# Mutating an antibody Fv against flagellar protein FliT

The target was flagellar protein FliT from Ectothiorhodospiraceae.

Target sequence: MPLPRDEAMLEAAIELEHLARRRLELARSERWDELVASETRRGELARAIDPSSVHAPDLQQALVTRLRRITDMDDQLRPLLEGRLEELGRTLLDARKGAAGNRAYQRFRGD

Starting Fv, with heavy and light chains each numbered sequentially: VH: EVQLQESGPGLVKPSQSLSLTCTVTGYSITSDGDWNWLRQLPGNKLEWMGYISFSGETSYNPSLKRRISITRDTSKNQFFLQLNSVTTEDTATYYCARDDSDHYPIMAYWGQGTSVTVSS VL: DIQMTQTTSSLSASLGDRVTISCRASQDIINFLNWYQQKPDGTVKLLIYYSSRLHSGVPSRFSGSGSGTDYSLTISNLDQDDIATYFCQQSSSEPYTFGGGTKLEIK

Predicted complex (target, then binder):
Amino acid sequence: MPLPRDEAMLEAAIELEHLARRRLELARSERWDELVASETRRGELARAIDPSSVHAPDLQQALVTRLRRITDMDDQLRPLLEGRLEELGRTLLDARKGAAGNRAYQRFRGD
Amino acid sequence: EVQLQESGPGLVKPSQSLSLTCTVTGYSITSDGDWNWLRQLPGNKLEWMGYISFSGETSYNPSLKRRISITRDTSKNQFFLQLNSVTTEDTATYYCARDDSDHYPIMAYWGQGTSVTVSS
Amino acid sequence: DIQMTQTTSSLSASLGDRVTISCRASQDIINFLNWYQQKPDGTVKLLIYYSSRLHSGVPSRFSGSGSGTDYSLTISNLDQDDIATYFCQQSSSEPYTFGGGTKLEIK
């Protein structure tokens, strides 16, 4: 029979796999606040998984298989995150240009 | 509360396509969840056919690959099943169901089911 | 694909009885096992998820147990409303698969 710790680890991996799919779908839907809110749970699940500590070979193999699927989804998520960061960078740059122009106007008027 | 209702023709001829609609009320199909099609074949054989997620991504049972298409119309809050090249083996009761995809899939909400006969 | 087996296809019991319906998976599904009730009119309701968790609104006389490959649903104090077919379903990996169902009749 598998150890209770091994079953908890595989449970965490299955949950993380589902969360990884949801996170990728949230990013594709541009639901960024929900994606950010999911980060705490993702971190908890990721920290619960240590494939090298699993003694049952079949359970270790199942765990590794799921981790590969999670990694593939995270690889697809990465360019969406990078694209979002570029968007935010452009928005901040535009706001700085507007703020800089506004500050110049304000200084001219002595407000 | 979310409610699902299947609709479509009850009789389809072999080699044609089967098309069904699931009308969803009480919850937006774009808010969350996976929106599933299932069927019950003779002998109580329940088969998961596939889903379209809240974001529009699909996943299909490999046993139905190349014949199945699941699509949606978000403005009508509906999702659709198309099964091509049907045979008498596709005679079944078809269900739509919402699967909550947060932690692990559970099909908590099911439609009433609609009977489809494939016959010449 | 993970095969789900319910070896008992039909079960007859009396009002007030306690019955147990068995389900076996072809591999370890780590408690990702759900139970559904299909009434004679075809309506389907979720009863139990994650092997033993009671879905909201389901009477406490329904309970689930098991681990690994072997799972069971127990119905205590059978009621007329329990006339239905009961299905197990694994949700550990796609494609999601169902058992063949167990039809419960009240004699």

All structures were computed, and every change in binding reflects a model's assessment of the predicted interface, not a measurement.

## Heavy Asp32→Lys/Ser53→Gly/Asp102→Asn

This variant, touching all three heavy CDRs, was predicted to destabilize the complex severely relative to the starting design, the first incumbent. Both aspartates had formed salt bridges with target Arg22, and Ser53 had hydrogen-bonded to target Glu25. No reliable pose emerged, but reversing one charge and neutralizing the other plausibly removed the attraction to Arg22.

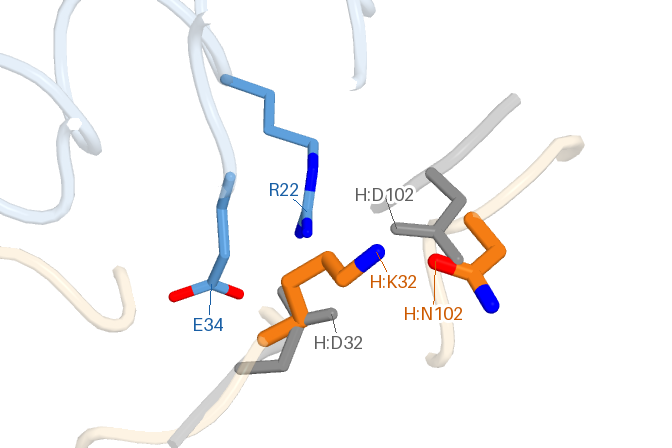
Heavy Asp102→Asn/Asp32→Lys overlaid on the earlier pose near target Arg22 and Glu34, with old side chains gray, new ones orange and target residues blue. In every panel, a dashed line is a polar contact in that particular model; the description keeps to bonds found in a majority of the models.

## Heavy Asp32→Tyr/Ser53→Ala and light Phe32→Met

Changing these CDR-H1, H2 and L1 residues brought a large predicted destabilization. Tyrosine could not replace the charge facing target Arg22, alanine lacked the hydroxyl for target Glu25, and methionine replaced a ring lying against target Glu11 and Ile14. The new contacts were unresolved.

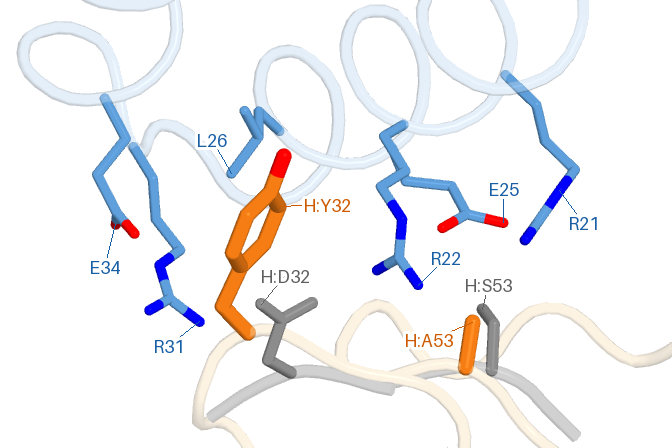
Heavy Asp32→Tyr/Ser53→Ala, with target Arg22, Glu25 and their neighbors.

## Heavy Asp34→Tyr and light Ile30→Tyr/Ser92→Leu

These mutations in CDR-H1, L1 and L3 were predicted to destabilize the complex. Asp34 had paired with target Arg21, Ile30 had rested against target Glu7 and Leu10, and the Ser92 backbone had hydrogen-bonded to target Arg66. Three larger side chains may have crowded the interface, though the pose was too uncertain to tell.

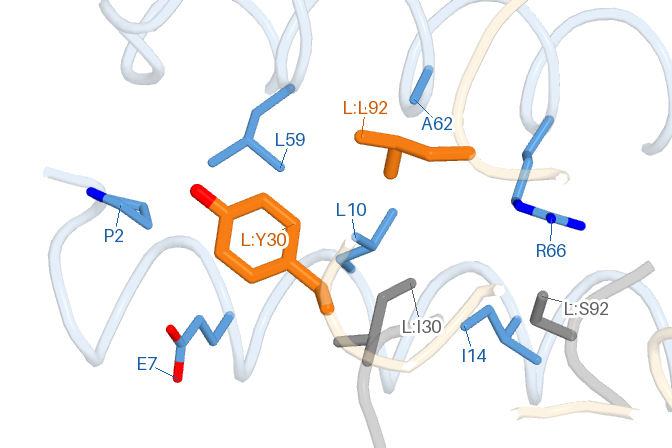
Light Ile30→Tyr/Ser92→Leu among target residues including Glu7, Leu10 and Arg66.

## Heavy Ser31→Tyr/Asp32→Lys/Ser101→Ala

The model predicted a less stable complex for this CDR-H1 and H3 combination, and could not place it confidently. Ser31 had bound target Arg31 through its backbone, while Ser101 had no consistent contact. Lysine replacing the acidic partner of target Arg22 was again the chemical suspect.

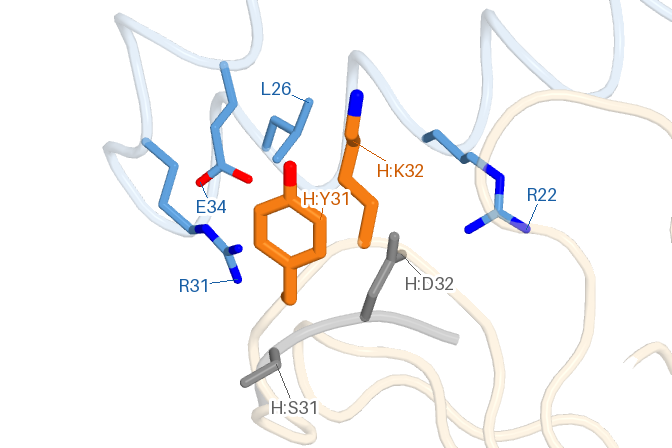
Heavy Asp32→Lys/Ser31→Tyr near target Arg22, Leu26, Arg31 and Glu34.

## Heavy Thr30→Val/Asp32→Ser/Asp102→Tyr

Another CDR-H1 and H3 variant was predicted to destabilize the complex. Valine could in principle keep the backbone hydrogen bond from Thr30 to target Arg31, but both carboxylates facing target Arg22 were gone. No dependable pose resulted, even without an added positive charge.

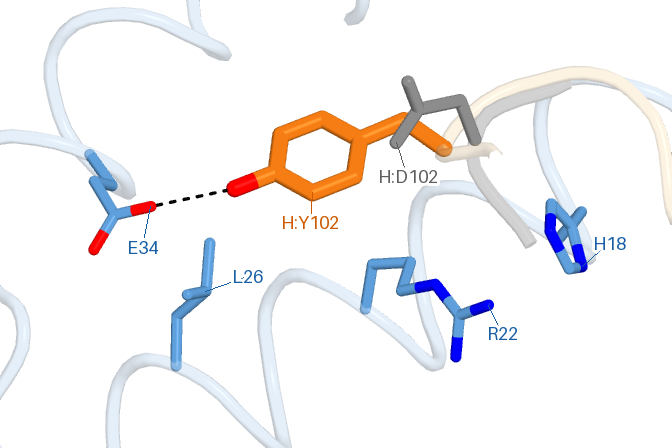
Heavy Asp102→Tyr beside target His18, Arg22, Leu26 and Glu34.

## Heavy Ser53→Ala/Phe54→Val/Tyr104→Asp

Predicted stability fell sharply with these CDR-H2 and H3 mutations. Phe54 had lain against target Glu25, Leu26 and Arg31, a surface probably too broad for valine to cover. Ser53 lost its hydroxyl too, while Tyr104 had only grazed target His18. Where the replacements sat remained uncertain.

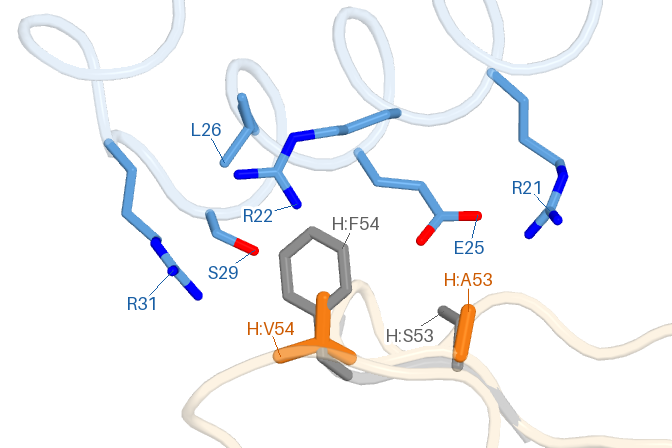
Heavy Phe54→Val/Ser53→Ala overlaid on the earlier pose near target Glu25, Leu26 and Arg31.

## Heavy Asp34→Asn/Ser55→Arg and light Tyr96→Ser

Spanning CDR-H1, H2 and L3, this variant was predicted to be strongly destabilizing. Ser55 had sat against target Glu25 and hydrogen-bonded to it, so arginine may have been too long despite its complementary charge. Asn34 gave up the charge facing target Arg21, and Tyr96 had merely brushed target His18. No trustworthy pose separated these effects.

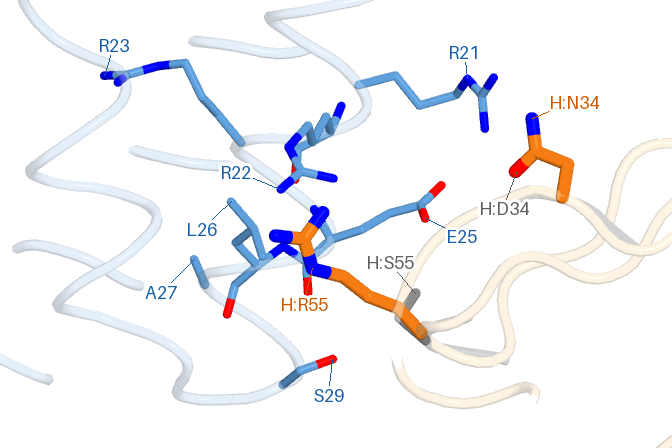
Heavy Ser55→Arg/Asp34→Asn overlaid on the earlier pose around target Arg21 and Glu25.

## Heavy Ser53→Val/His103→Trp and light Phe32→Leu

A much less stable complex was predicted for this CDR-H2, H3 and L1 set. His103 had touched and hydrogen-bonded to target Glu15, where tryptophan may have been too bulky. The hydroxyl facing target Glu25 and the ring against target Ile14 also disappeared, and the unsettled pose left the cause open.

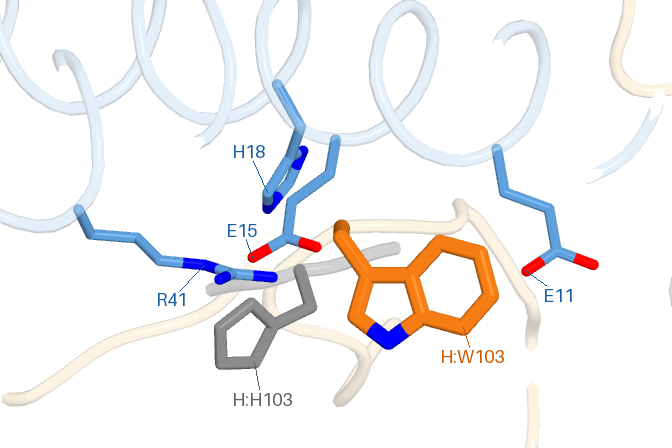
Heavy His103→Trp with target Glu11, Glu15, His18 and Arg41.

## Heavy Thr30→Glu/Phe54→Arg/Tyr104→Phe

With one mutation in each heavy CDR, the complex was predicted to lose much of its stability. Thr30 had bound through its backbone, and Tyr104 had been peripheral. Arginine at 54 would put positive charge where the ring had met target Leu26 and Arg31, a likely mismatch, although no firm pose showed it.

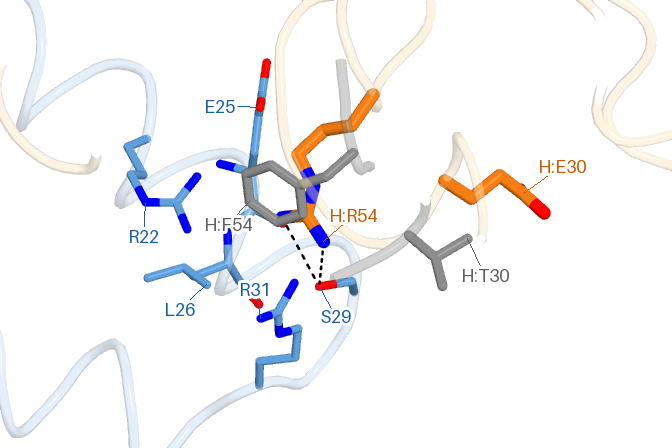
Heavy Phe54→Arg/Thr30→Glu near target Glu25, Leu26 and Arg31.

## Heavy Asp32→Glu/Phe54→Gly/Ser55→Tyr

These CDR-H1 and H2 mutations were predicted to destabilize the complex greatly, leaving its geometry uncertain. Glutamate preserved the charge facing target Arg22, but glycine removed the side chain covering target Leu26. A tyrosine one position along apparently could not compensate, and may have crowded target Glu25.

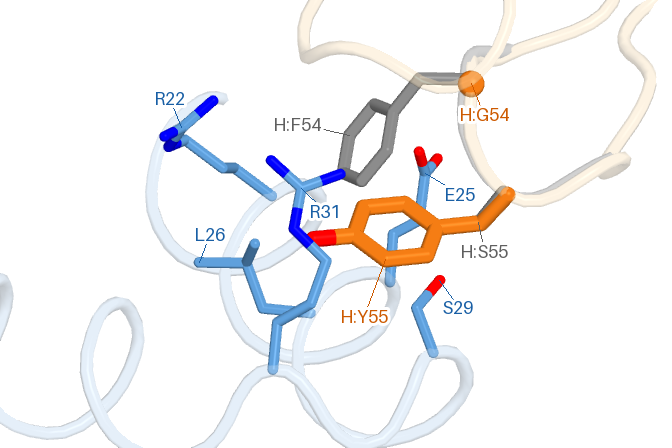
Heavy Ser55→Tyr/Phe54→Gly overlaid on the earlier pose near target Glu25, Leu26 and Arg31.

## Heavy Ser53→Arg and light Phe32→Ile/Ser92→Tyr

The prediction for this CDR-H2, L1 and L3 variant was a steep drop in stability. Large residues replaced the serines adjoining target Glu25 and Arg66, while isoleucine replaced the ring against target Ile14. Poor steric fit was plausible, but the new contacts could not be assigned.

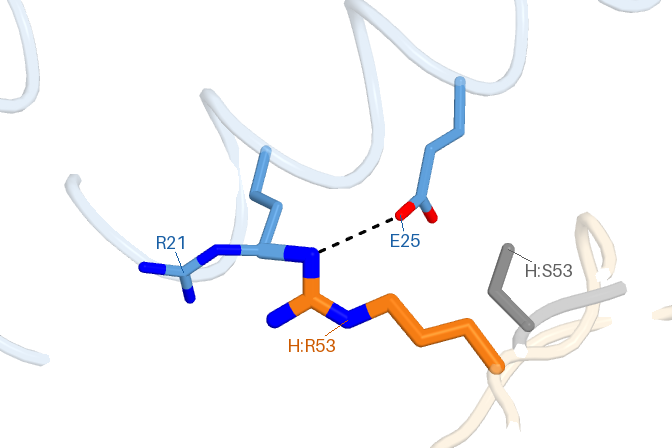
Heavy Ser53→Arg beside target Arg21 and Glu25.

## Heavy Ser55→Arg and light Ile30→Leu/Ser92→His

This set, also in CDR-H2, L1 and L3, was predicted to destabilize the complex markedly. Leucine was a conservative change near target Leu10, so suspicion fell on the enlarged residues where serines had bonded to target Glu25 and Arg66. The model again found no convincing arrangement.

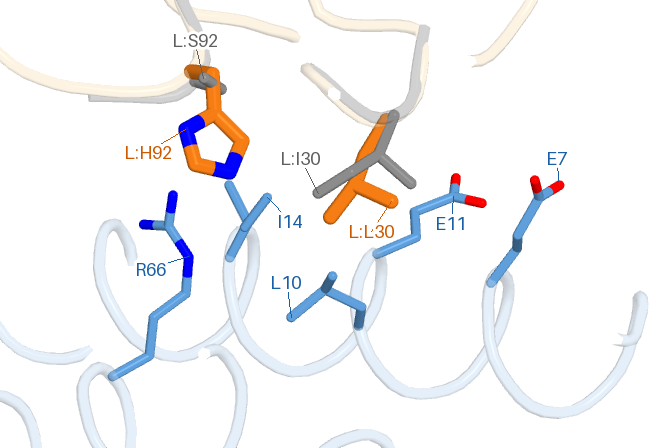
Light Ile30→Leu/Ser92→His overlaid on the earlier pose near target Leu10, Ile14 and Arg66.

## Heavy Asp34→Gly/Phe54→His and light Phe32→Tyr

Altering CDR-H1, H2 and L1 in this way caused a major predicted loss of stability, with no settled pose. Glycine forfeited the salt bridge to target Arg21, and tyrosine added a hydroxyl near target Ile14. Histidine kept a ring at 54, though perhaps one too small and polar for target Leu26.

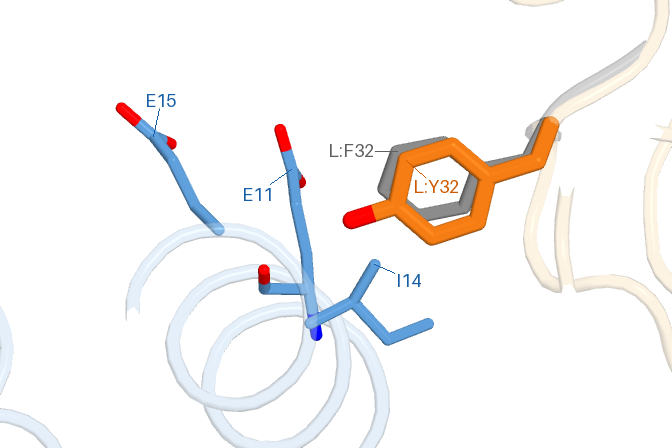
Light Phe32→Tyr overlaid on the earlier pose beside target Glu11, Ile14 and Glu15.

## Heavy Thr30→Leu/Ser31→Thr/Phe54→Asn

This CDR-H1 and H2 variant was predicted to be far less stable. Residues 30 and 31 had held target Arg31 through backbone atoms, which the mutations retained. That pointed toward the loss of Phe54 packing, although the uncertain pose could not exclude a distorted CDR-H1.

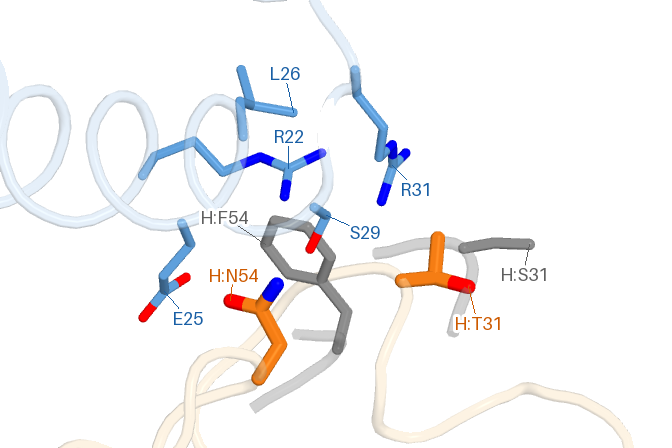
Heavy Phe54→Asn/Ser31→Thr near target Glu25, Leu26 and Arg31.

## Heavy Ser55→Arg and light Phe32→Tyr/Tyr50→Leu

Substantial destabilization was predicted for these CDR-H2, L1 and L2 mutations. Tyr50 had contacted target Glu11 and donated a hydrogen bond that leucine could not supply. The new interface was unresolved, but all three variants carrying Arg55 had now fared badly.

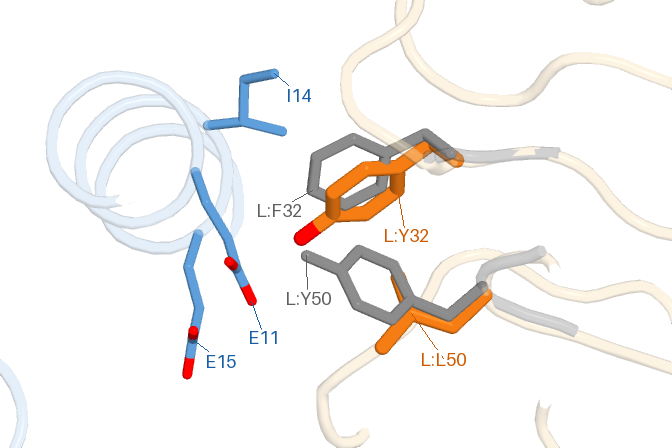
Light Phe32→Tyr/Tyr50→Leu overlaid on the earlier pose beside target Glu11, Ile14 and Glu15.

## Heavy Asp34→Thr and light Ile30→Thr/Tyr50→Val

These CDR-H1, L1 and L2 mutations left predicted stability essentially unchanged, and the starting design remained the incumbent. Thr34 made no persistent contact, and heavy Tyr51 lost its hydrogen bond to target Arg21. Thr30 kept target Leu10 but not Glu7, while Val50 scarcely reached target Glu11.

Light Ser92 gained a hydrogen bond to target Arg66, and removing Asp34 ended its close approach to the like-charged target Glu25. These changes may have offset the losses. Neither the Arg21 salt bridge nor the Tyr50 hydrogen bond appeared indispensable.

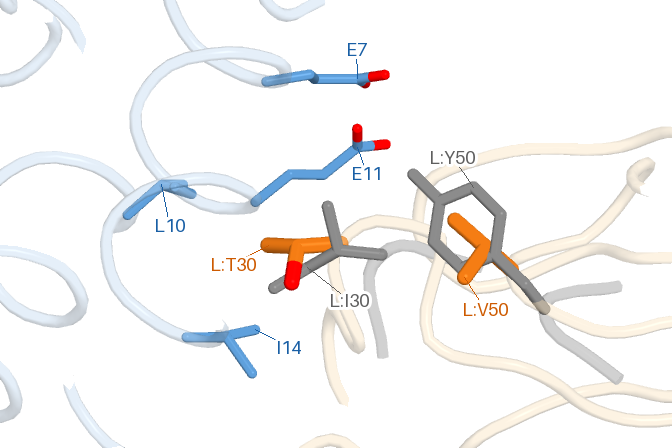
Light Ile30→Thr/Tyr50→Val with target Glu7, Leu10, Glu11 and Ile14.

## Heavy Asp34→Leu/Ser53→Pro/Ser101→Val

Mutating each heavy CDR in this way was predicted to stabilize the complex greatly, and the variant became the incumbent. Leu34 traded the salt bridge for packing against target Arg21, and Pro53 traded a hydrogen bond for packing against target Glu25. Val101 made a backbone hydrogen bond to target His18, where serine had made no lasting contact.

The pose shifted. Heavy Glu57 now leaned on target Arg28, and heavy Tyr104 on target His18 and Arg21. Heavy Asp102 lost its salt bridge to target Arg22, and heavy His103 left target Glu15. Long charged side chains also offer nonpolar surface, so better packing may have outweighed the lost polar bonds. Proline might additionally have stiffened CDR-H2, but no mutation was tested alone.

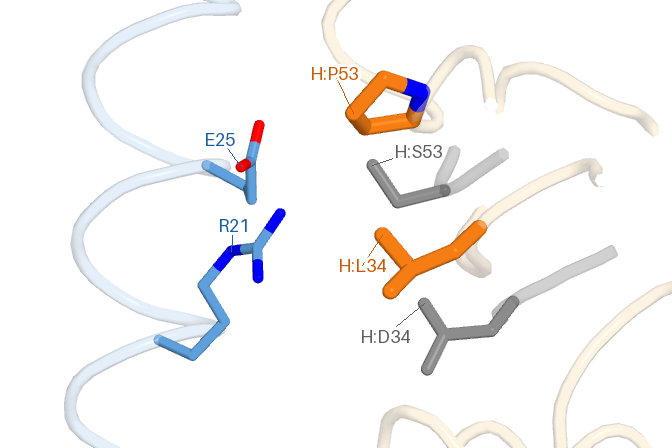
Heavy Ser53→Pro/Asp34→Leu beside target Arg21 and Glu25.

## Heavy Leu34→Asp/His103→Pro and light Phe32→Leu

Made on the new incumbent, these CDR-H1, H3 and L1 mutations were predicted to stabilize the complex further and were kept. Asp34 restored the salt bridge to target Arg21. Pro103 nestled against target Glu15 and His18, whereas histidine had only skimmed His18. Light Leu32 met target Ile14, while phenylalanine in the shifted pose had lain against target Glu17, Arg66 and Arg69.

Heavy Tyr104 left target His18, Arg21 and Arg22 to hydrogen-bond with target Glu11 and pack against Ile14, and light Ile30 gained contact with target Leu10. Tighter packing around Ile14 may have helped. Light Leu32 had earlier appeared in a strongly destabilized variant, so its effect could not be read apart from its companions.

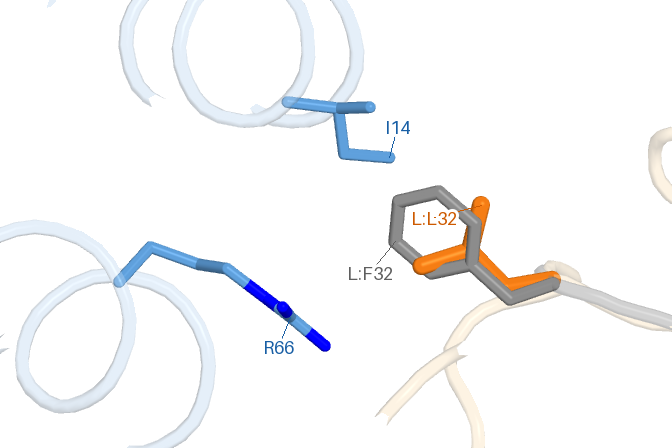
Light Phe32→Leu near target Ile14 and Arg66, with the old binder overlaid on the new pose.

## The final design and what FliT asks of a binder

The best design carried heavy Ser53→Pro/Ser101→Val/His103→Pro and light Phe32→Leu. Its interface was confidently modelled, and the complex was predicted to be far more stable than at the start.

Final sequence: VH: EVQLQESGPGLVKPSQSLSLTCTVTGYSITSDGDWNWLRQLPGNKLEWMGYIPFSGETSYNPSLKRRISITRDTSKNQFFLQLNSVTTEDTATYYCARDDVDPYPIMAYWGQGTSVTVSS VL: DIQMTQTTSSLSASLGDRVTISCRASQDIINLLNWYQQKPDGTVKLLIYYSSRLHSGVPSRFSGSGSGTDYSLTISNLDQDDIATYFCQQSSSEPYTFGGGTKLEIK

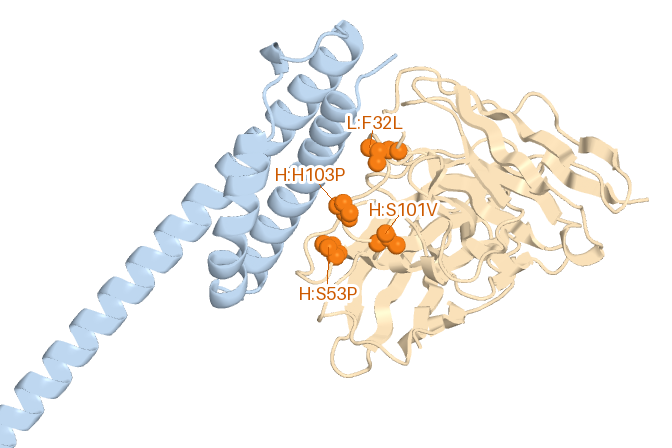
The final complex, with the target pale blue, the binder pale orange and side chains differing from the start as orange spheres.

The predictions favored acidic residues at heavy 32 and 34, facing target Arg22 and Arg21, although position 34 also accepted threonine or leucine. Around target Glu25, Leu26, Arg28 and Arg31, they favored heavy Pro53, the large nonpolar ring of Phe54 and a small hydrogen-bonding Ser55. Heavy Tyr51 and Glu57 flanked this patch, and the backbone of heavy 30 and 31 held Arg31.

Along the helical stretch from target Leu10 to His18, the favored design placed compact nonpolar residues at heavy 103 and light 30 and 32, with tyrosines at heavy 104 and light 50. Light Arg53 paired with target Glu11, and light Ser92 and Ser93 supplied hydrogen bonds to target Arg66 and Arg69.

The predictions disfavored variants that replaced heavy Asp32 or Phe54, or put bulky residues at heavy 55 or light 92. Because the mutations always came in groups, these remained patterns rather than isolated effects.